# Substitutions in a minibinder against CheW

The target was the chemotaxis protein CheW from a Gammaproteobacteria bacterium, and the binder was a helical design of 77 residues. All structures and binding effects described here were predicted by computation, not measured in a laboratory.

Target sequence: MSTMTETEETSTVVRAQLIPLTDMNLLLPNTCIAEVIGVAEMNPVKSTPEWFLGMMDWRGVRIPVISFETMNGLPAASPTRNSRVAVLNGIRGDEKLPFYGVLAQGIPRLLALDRSAMSSLKKPAHKLTLASDQVQLGEETAVIPDQKQLETLLVKEVSKIK

Starting design: NRERERRAFRRFLRRFLRRNDGEFPPEFREVLERLLKRAEEDGKSFEEFRRFRKFLRDYLDKESDRLIRFIREARRQ

Predicted complex (target, then binder):
Amino acid sequence: MSTMTETEETSTVVRAQLIPLTDMNLLLPNTCIAEVIGVAEMNPVKSTPEWFLGMMDWRGVRIPVISFETMNGLPAASPTRNSRVAVLNGIRGDEKLPFYGVLAQGIPRLLALDRSAMSSLKKPAHKLTLASDQVQLGEETAVIPDQKQLETLLVKEVSKIK
Amino acid sequence: NRERERRAFRRFLRRFLRRNDGEFPPEFREVLERLLKRAEEDGKSFEEFRRFRKFLRDYLDKESDRLIRFIREARRQ
Repeated sequence: MSTMTETEETSTVVRAQLIPLTDMNLLLPNTCIAEVIGVAEMNPVKSTPEWFLGMMDWRGVRIPVISFETMNGLPAASPTRNSRVAVLNGIRGDEKLPFYGVLAQGIPRLLALDRSAMSSLKKPAHKLTLASDQVQLGEETAVIPDQKQLETLLVKEVSKIK
Repeated sequence: NRERERRAFRRFLRRFLRRNDGEFPPEFREVLERLLKRAEEDGKSFEEFRRFRKFLRDYLDKESDRLIRFIREARRQ
């Protein structure tokens, strides 16, 4: 009987999704992504920052959609036919922000992260205010967003609506 | 409205649990399924729905922390 302990993932894999953005990728635990959908009509909201792309209907509720790049002061990505919205479960500000979308430039990939598949990222390519960490995954790099800080900023904007 | 929000969230929860079968610890998944079942069957589902959201949010917060720790440990080798 060898399965009695809480698992520190020393020898197992962590399942995560790699979300393609403009010139970077986001990396989040698989369970943080509620759904990946095509870009639907987004309704802009007056007096919101450039990174607040608008409100979109998702499964009968309105959710805000953001540009992670623009939140970090990088150029805004324009939607293309390959673009998707990654709908995330909110982990902060529960009643006002149960879900929100992030504009992606393609279909997220599900990865099984193993220690052997990762290498050190010695020098981050960008200074990102909303990143908790950055990592090298083979030939790609990925940003772990600071979800709590991101959601705090987003809740502030959502609270102004109405 | 709250009725529309609850319907949308219930649909999400069923799909979410199904897509992530095997991802949750068995004990955690059992709690989630029980809360979802109550939220679907009971006219007094608002409190169970709120409990479910809080439980899921707390779990996801821990999963985000776990990913960061995993990456940092791998970086140290």

The binder sat on CheW through helix 1, the following loop and helix 3. On helix 1, Phe9 and Phe12 lay against target Phe99, while the loop reached target Asn30 and Thr31. Helix 3 ran from target Glu95 to Asp133, placing Leu67, Phe70 and Ile71 on a largely hydrophobic surface flanked by salt bridges.

## The helix 1 aromatics and the length of helix 3

In the first trial, Phe9Tyr + Leu56Met was predicted to be harmless, though no improvement. Tyr9 lay against target Phe99 as the phenylalanine had, and Met56 gave up a marginal contact with target Asn89. The starting design remained the incumbent, the best design so far.

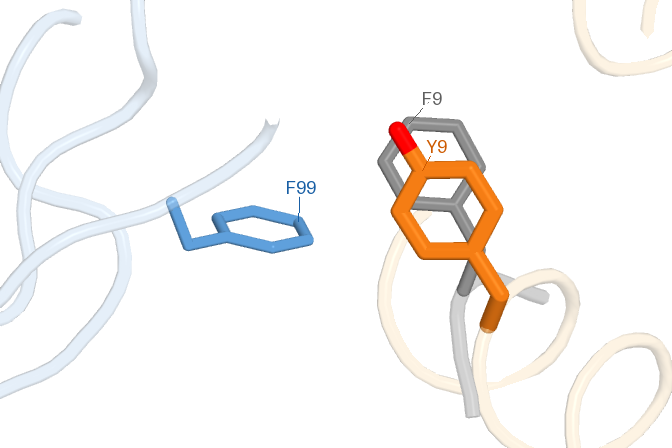
Phe9Tyr beside target Phe99, with the old side chain gray, the new one orange and target residues blue. These views use one predicted model apiece and draw its polar contacts as dashes; only those that persist from model to model count as bonds in the text.

Ala74Glu, near the end of helix 3, left predicted affinity about the same. The glutamate kept alanine's contact with target Met118 and added a salt bridge to target Arg115, perhaps too exposed to solvent to be worth much.

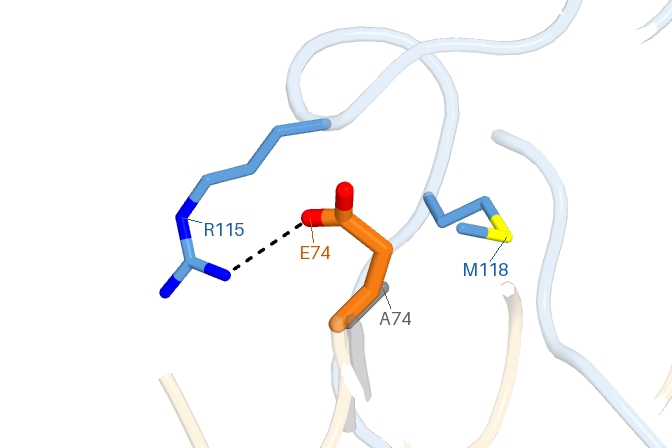
Ala74Glu with target Arg115 and Met118.

Ala74Met also made little difference to predicted affinity. Methionine rested on target Arg115 instead of Met118, so this position accepted longer side chains without rewarding them. Ala74 stayed.

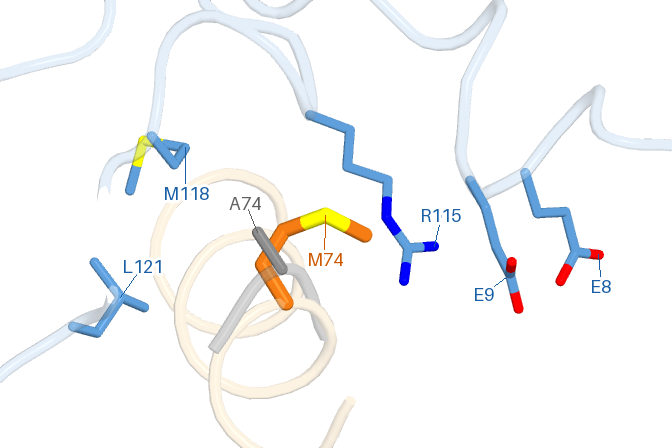
Ala74Met among target residues including Arg115, Met118 and Leu121.

Arg11Gly + Asp61Gln was predicted to be neutral. On helix 1, Arg11 had only grazed target Arg59, and glycine made no lasting contact. On helix 3, Gln61 traded the salt bridge with target Lys148 for packing on target Ile91. Neither substitution was kept.

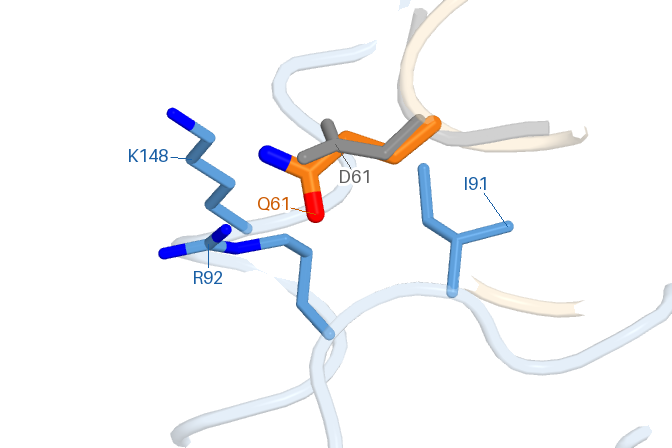
Asp61Gln with target Ile91, Arg92 and Lys148.

With Leu67Phe, predicted affinity increased. Leucine had covered target Leu27, Leu28 and Pro29, and the ring kept these while also reaching target Val14, Ala16 and Ile144. Fuller coverage of this hydrophobic patch probably outweighed the loss of a hydrogen bond from binder Ser64 to target Gln147. This design became the incumbent.

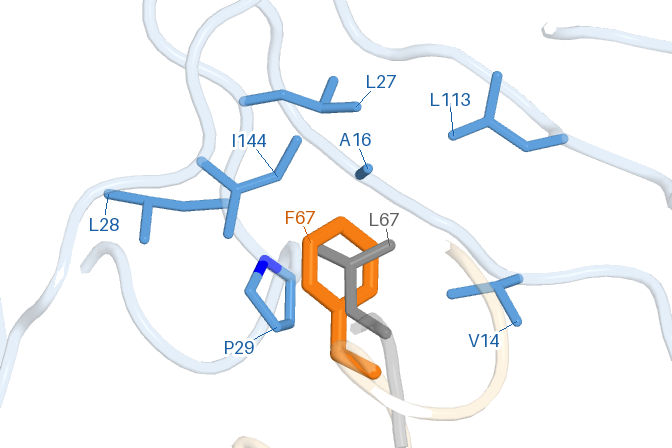
Leu67Phe among target Val14, Ala16, Leu27, Leu28, Pro29, Leu113 and Ile144.

## Helix 3 between target Asn89 and Asp133

Arg53Met + Ala74Pro was predicted to destabilize the complex. Arg53 had hydrogen-bonded to the backbone of target Gly90 and Pro98, whereas methionine kept only the packing on target Phe99. Pro74 lost alanine's contacts with target Arg115 and Met118, and neighboring Arg75 lost its salt bridge to target Asp133. Proline may have distorted the helix end, but this trial alone could not assign blame.

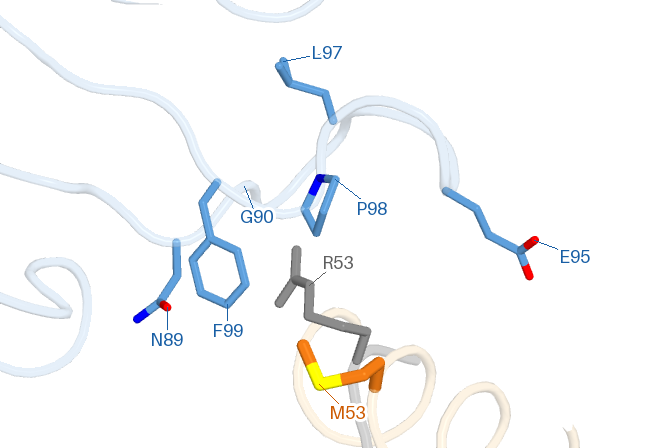
Arg53Met near target Gly90, Glu95, Pro98 and Phe99.

Leu56His was predicted to be harmful. Leucine had no persistent target contact in the incumbent, and histidine merely brushed target Asn89. A salt bridge between binder Arg15 and target Glu35 also disappeared. The local contacts explained little, although the earlier tolerance of methionine suggested a preference for a nonpolar side chain here.

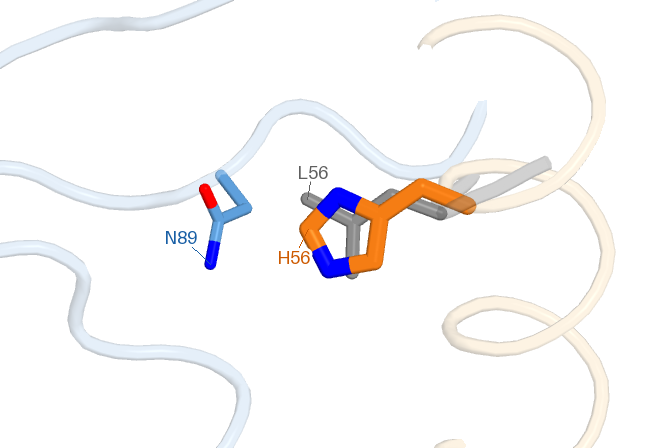
Leu56His beside target Asn89.

Leu56Gly + Ile71Leu was expected to be a much weaker binder. No reliable bound arrangement emerged, so the new contacts could not be read. Ile71 had lain against target Met118, Asp133 and Ile144, and glycine tends to loosen a helix, so either substitution could have contributed.

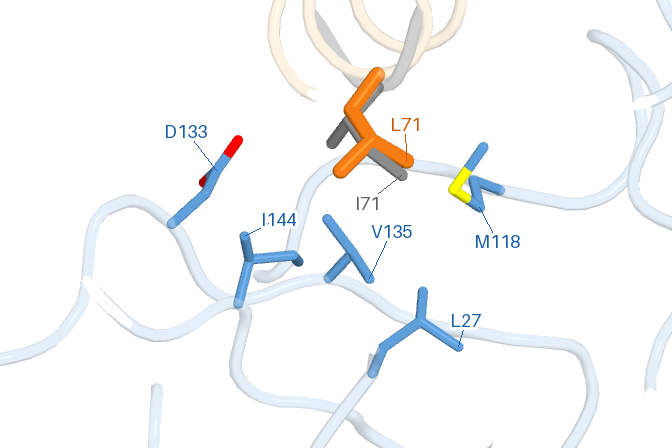
Ile71Leu with target Leu27, Met118, Asp133, Val135 and Ile144.

After Arg57Lys, predicted affinity was essentially unchanged. Lysine kept the packing on target Ile91, hydrogen-bonded to its backbone and reached target Arg92. Binder Arg53 meanwhile let go of target Pro98, possibly offsetting the gain. The incumbent stood.

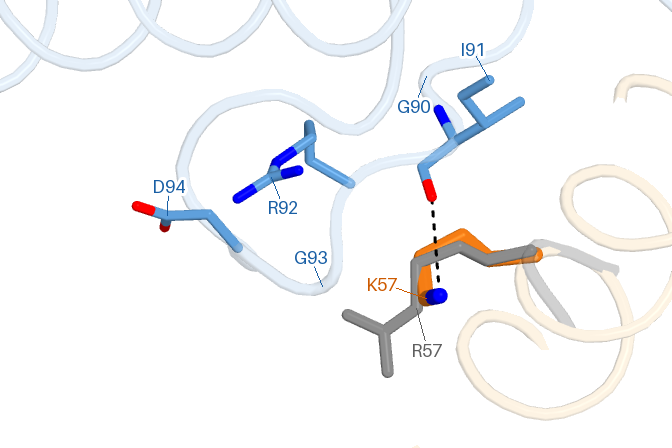
Arg57Lys beside the target segment from Gly90 to Asp94.

Arg50Lys + Arg72Lys was predicted to neither help nor harm. Lys50 turned a glancing contact with target Glu95 into a salt bridge, while Lys72, like the arginine, only skimmed target Asp133. Both retained their positive charge near acidic residues, and neither was adopted.

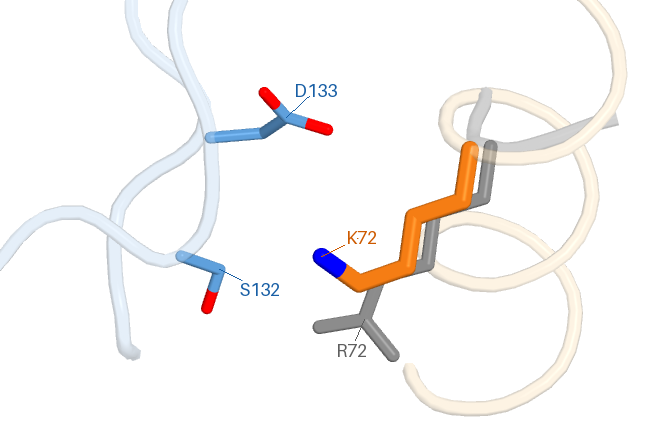
Arg72Lys with target Ser132 and Asp133.

## The aromatic contacts of helices 1 and 3

For Phe12Gln + Phe70Val, predicted affinity was far lower. Phe12 had packed against target Ala34, Trp58 and Phe99, but glutamine lay against target Glu35 and Arg59 instead. Val70 still touched target Val14 but fell short of Leu113 and Asp114. Lost hydrophobic burial was the likely cause, with each position's share unresolved.

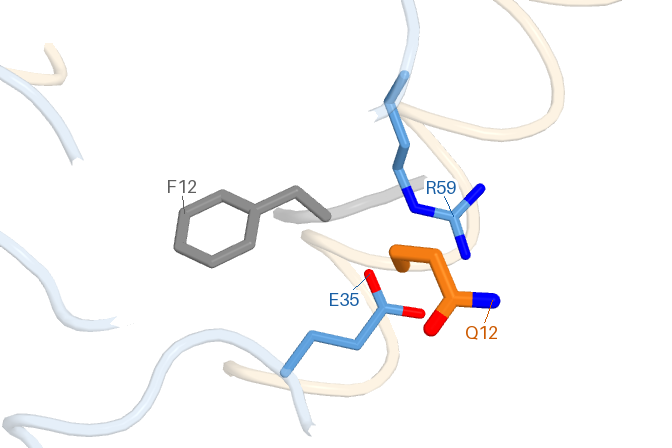
Phe12Gln with target Glu35 and Arg59, the old binder laid onto the new pose.

## Helix 3 and the loop, around target Pro98, Met118 and Thr31

Arg53Met alone was predicted to be harmless and was not retained. Methionine again kept target Phe99 and gave up the hydrogen bonds to the target backbone. Those bonds thus appeared dispensable, which pointed to Pro74 as the problem in the earlier pair.

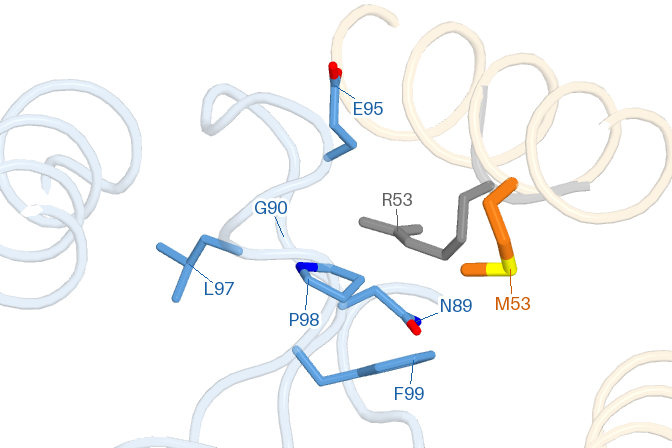
Arg53Met with target Asn89, Gly90, Leu97, Pro98 and Phe99.

Arg53Leu + Lys54Met was predicted to stabilize the complex. Leu53 likewise exchanged the backbone hydrogen bonds for nonpolar contact alone with target Phe99, and Met54 just reached target Glu95, where lysine had no steady contact. Elsewhere, binder Glu63 gained a hydrogen bond to target Thr31, and binder Arg72 one to the backbone of target Ser132. The helix may have seated better, but neither substitution could be credited individually. Both entered the incumbent.

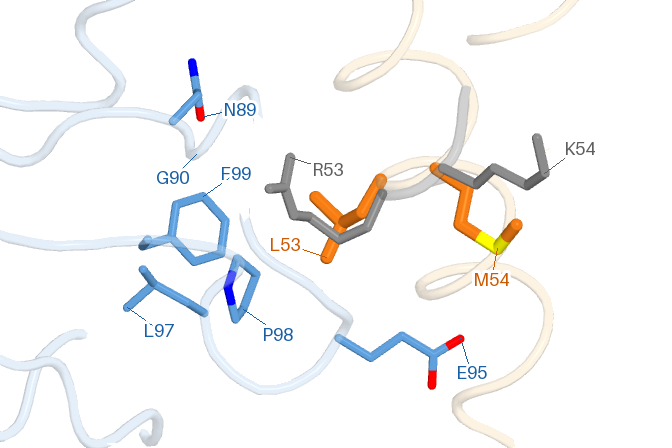
Arg53Leu + Lys54Met near target Glu95, Leu97, Pro98 and Phe99.

Predicted affinity decreased with Arg69His + Ile71Leu. Neither residue at position 69 held the target, and Leu71 touched target Met118 and Ile144 as isoleucine had. However, binder Phe67 lost target Ile144, and Arg72 lost its bond to target Ser132. Leucine's different branching may have unsettled its neighbors, though an effect of His69 could not be excluded.

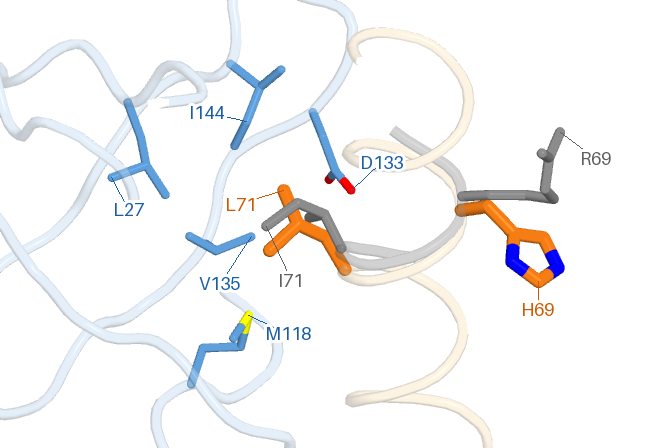
Ile71Leu + Arg69His, with target Leu27, Met118, Asp133, Val135 and Ile144.

Gly22Leu + Arg57Gly was expected to be a stronger binder. In the loop, Leu22 packed on target Asn30 and Thr31, which glycine had left untouched, and the backbone of binder Asp21 gained a hydrogen bond to target Asn30. Gly57 replaced arginine's packing on target Ile91 with light contact along target Gly90, Ile91 and Gly93. Better loop packing and a closer helix were both plausible reasons, and the pair was carried forward together.

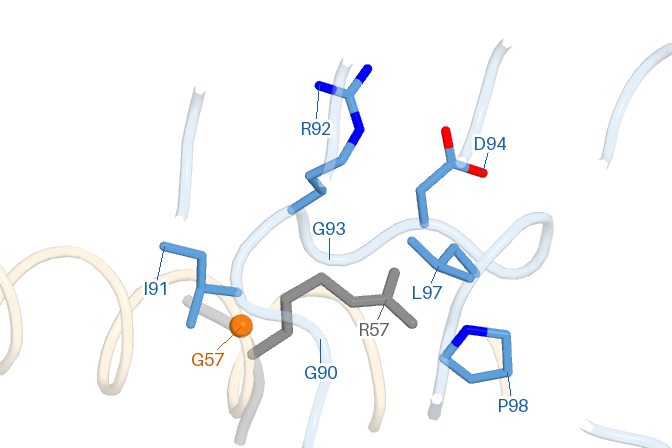
Arg57Gly facing the target segment from Gly90 to Asp94, with Leu97 and Pro98.

Leu56Arg + Ile71Leu was predicted to destabilize the complex severely. Unlike leucine, Arg56 engaged the target, hydrogen-bonding to Asn89 and the backbone of Gly90 and Pro98. Yet binder Phe9 lost target Trp58, Val61 and Phe99, suggesting that the arginine displaced aromatic packing. Leu71 kept target Met118 and Ile144 but lost Asp133. Every design containing Leu71 had fared worse, although it was never tried alone.

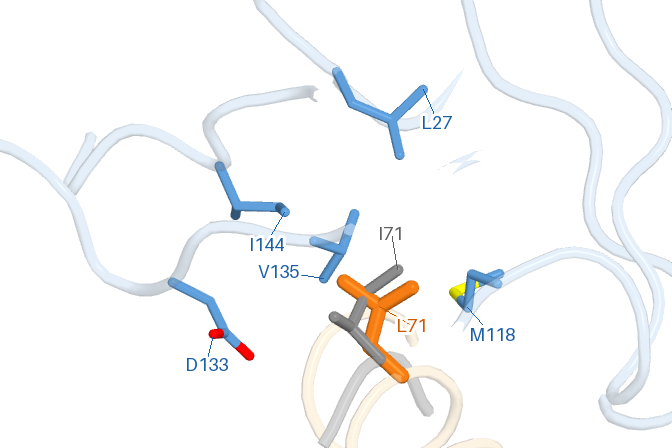
Ile71Leu against target Met118 and Ile144, with Leu27, Asp133 and Val135.

## The resulting interface

The best design carried Gly22Leu + Arg53Leu + Lys54Met + Arg57Gly + Leu67Phe. Its predicted affinity was far higher than that of the start, and its interface was modelled with confidence.

Final design: NRERERRAFRRFLRRFLRRNDLEFPPEFREVLERLLKRAEEDGKSFEEFRRFLMFLGDYLDKESDRFIRFIREARRQ

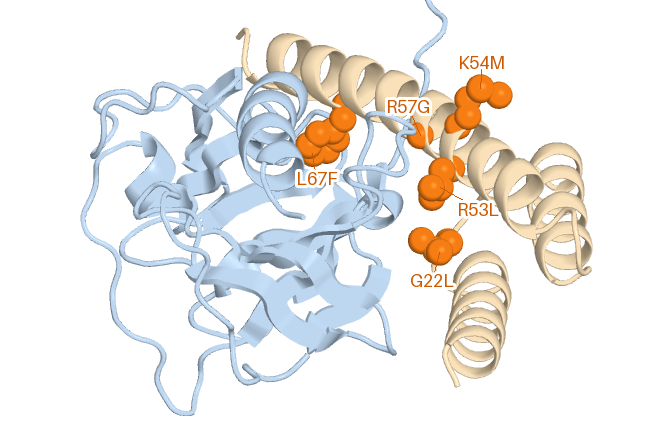
The final complex, with CheW pale blue, the binder pale orange and side chains differing from the start as orange spheres.

The predictions favored hydrophobic coverage of two CheW surfaces. Around target Trp58 and Phe99, the binder used aromatic rings at positions 9 and 12. From target Val14 and Leu27 across to Met118 and Ile144, it used Phe67, Phe70 and Ile71, with the ring at 67 the only gain traced to a single substitution. Nonpolar residues at 53 and 54 were favored as a pair, as were leucine at 22 and glycine at 57.

Binder Glu23, Arg50, Asp61 and Arg75 complemented target Arg15, Glu95, Lys148 and Asp133, respectively, but trials that added salt bridges brought no predicted gain. The predictions argued against polar residues or glycine at 56, proline at 74, leucine at 71, and removing the rings at 12 and 70 together. Of these, only histidine at 56 was tested in isolation.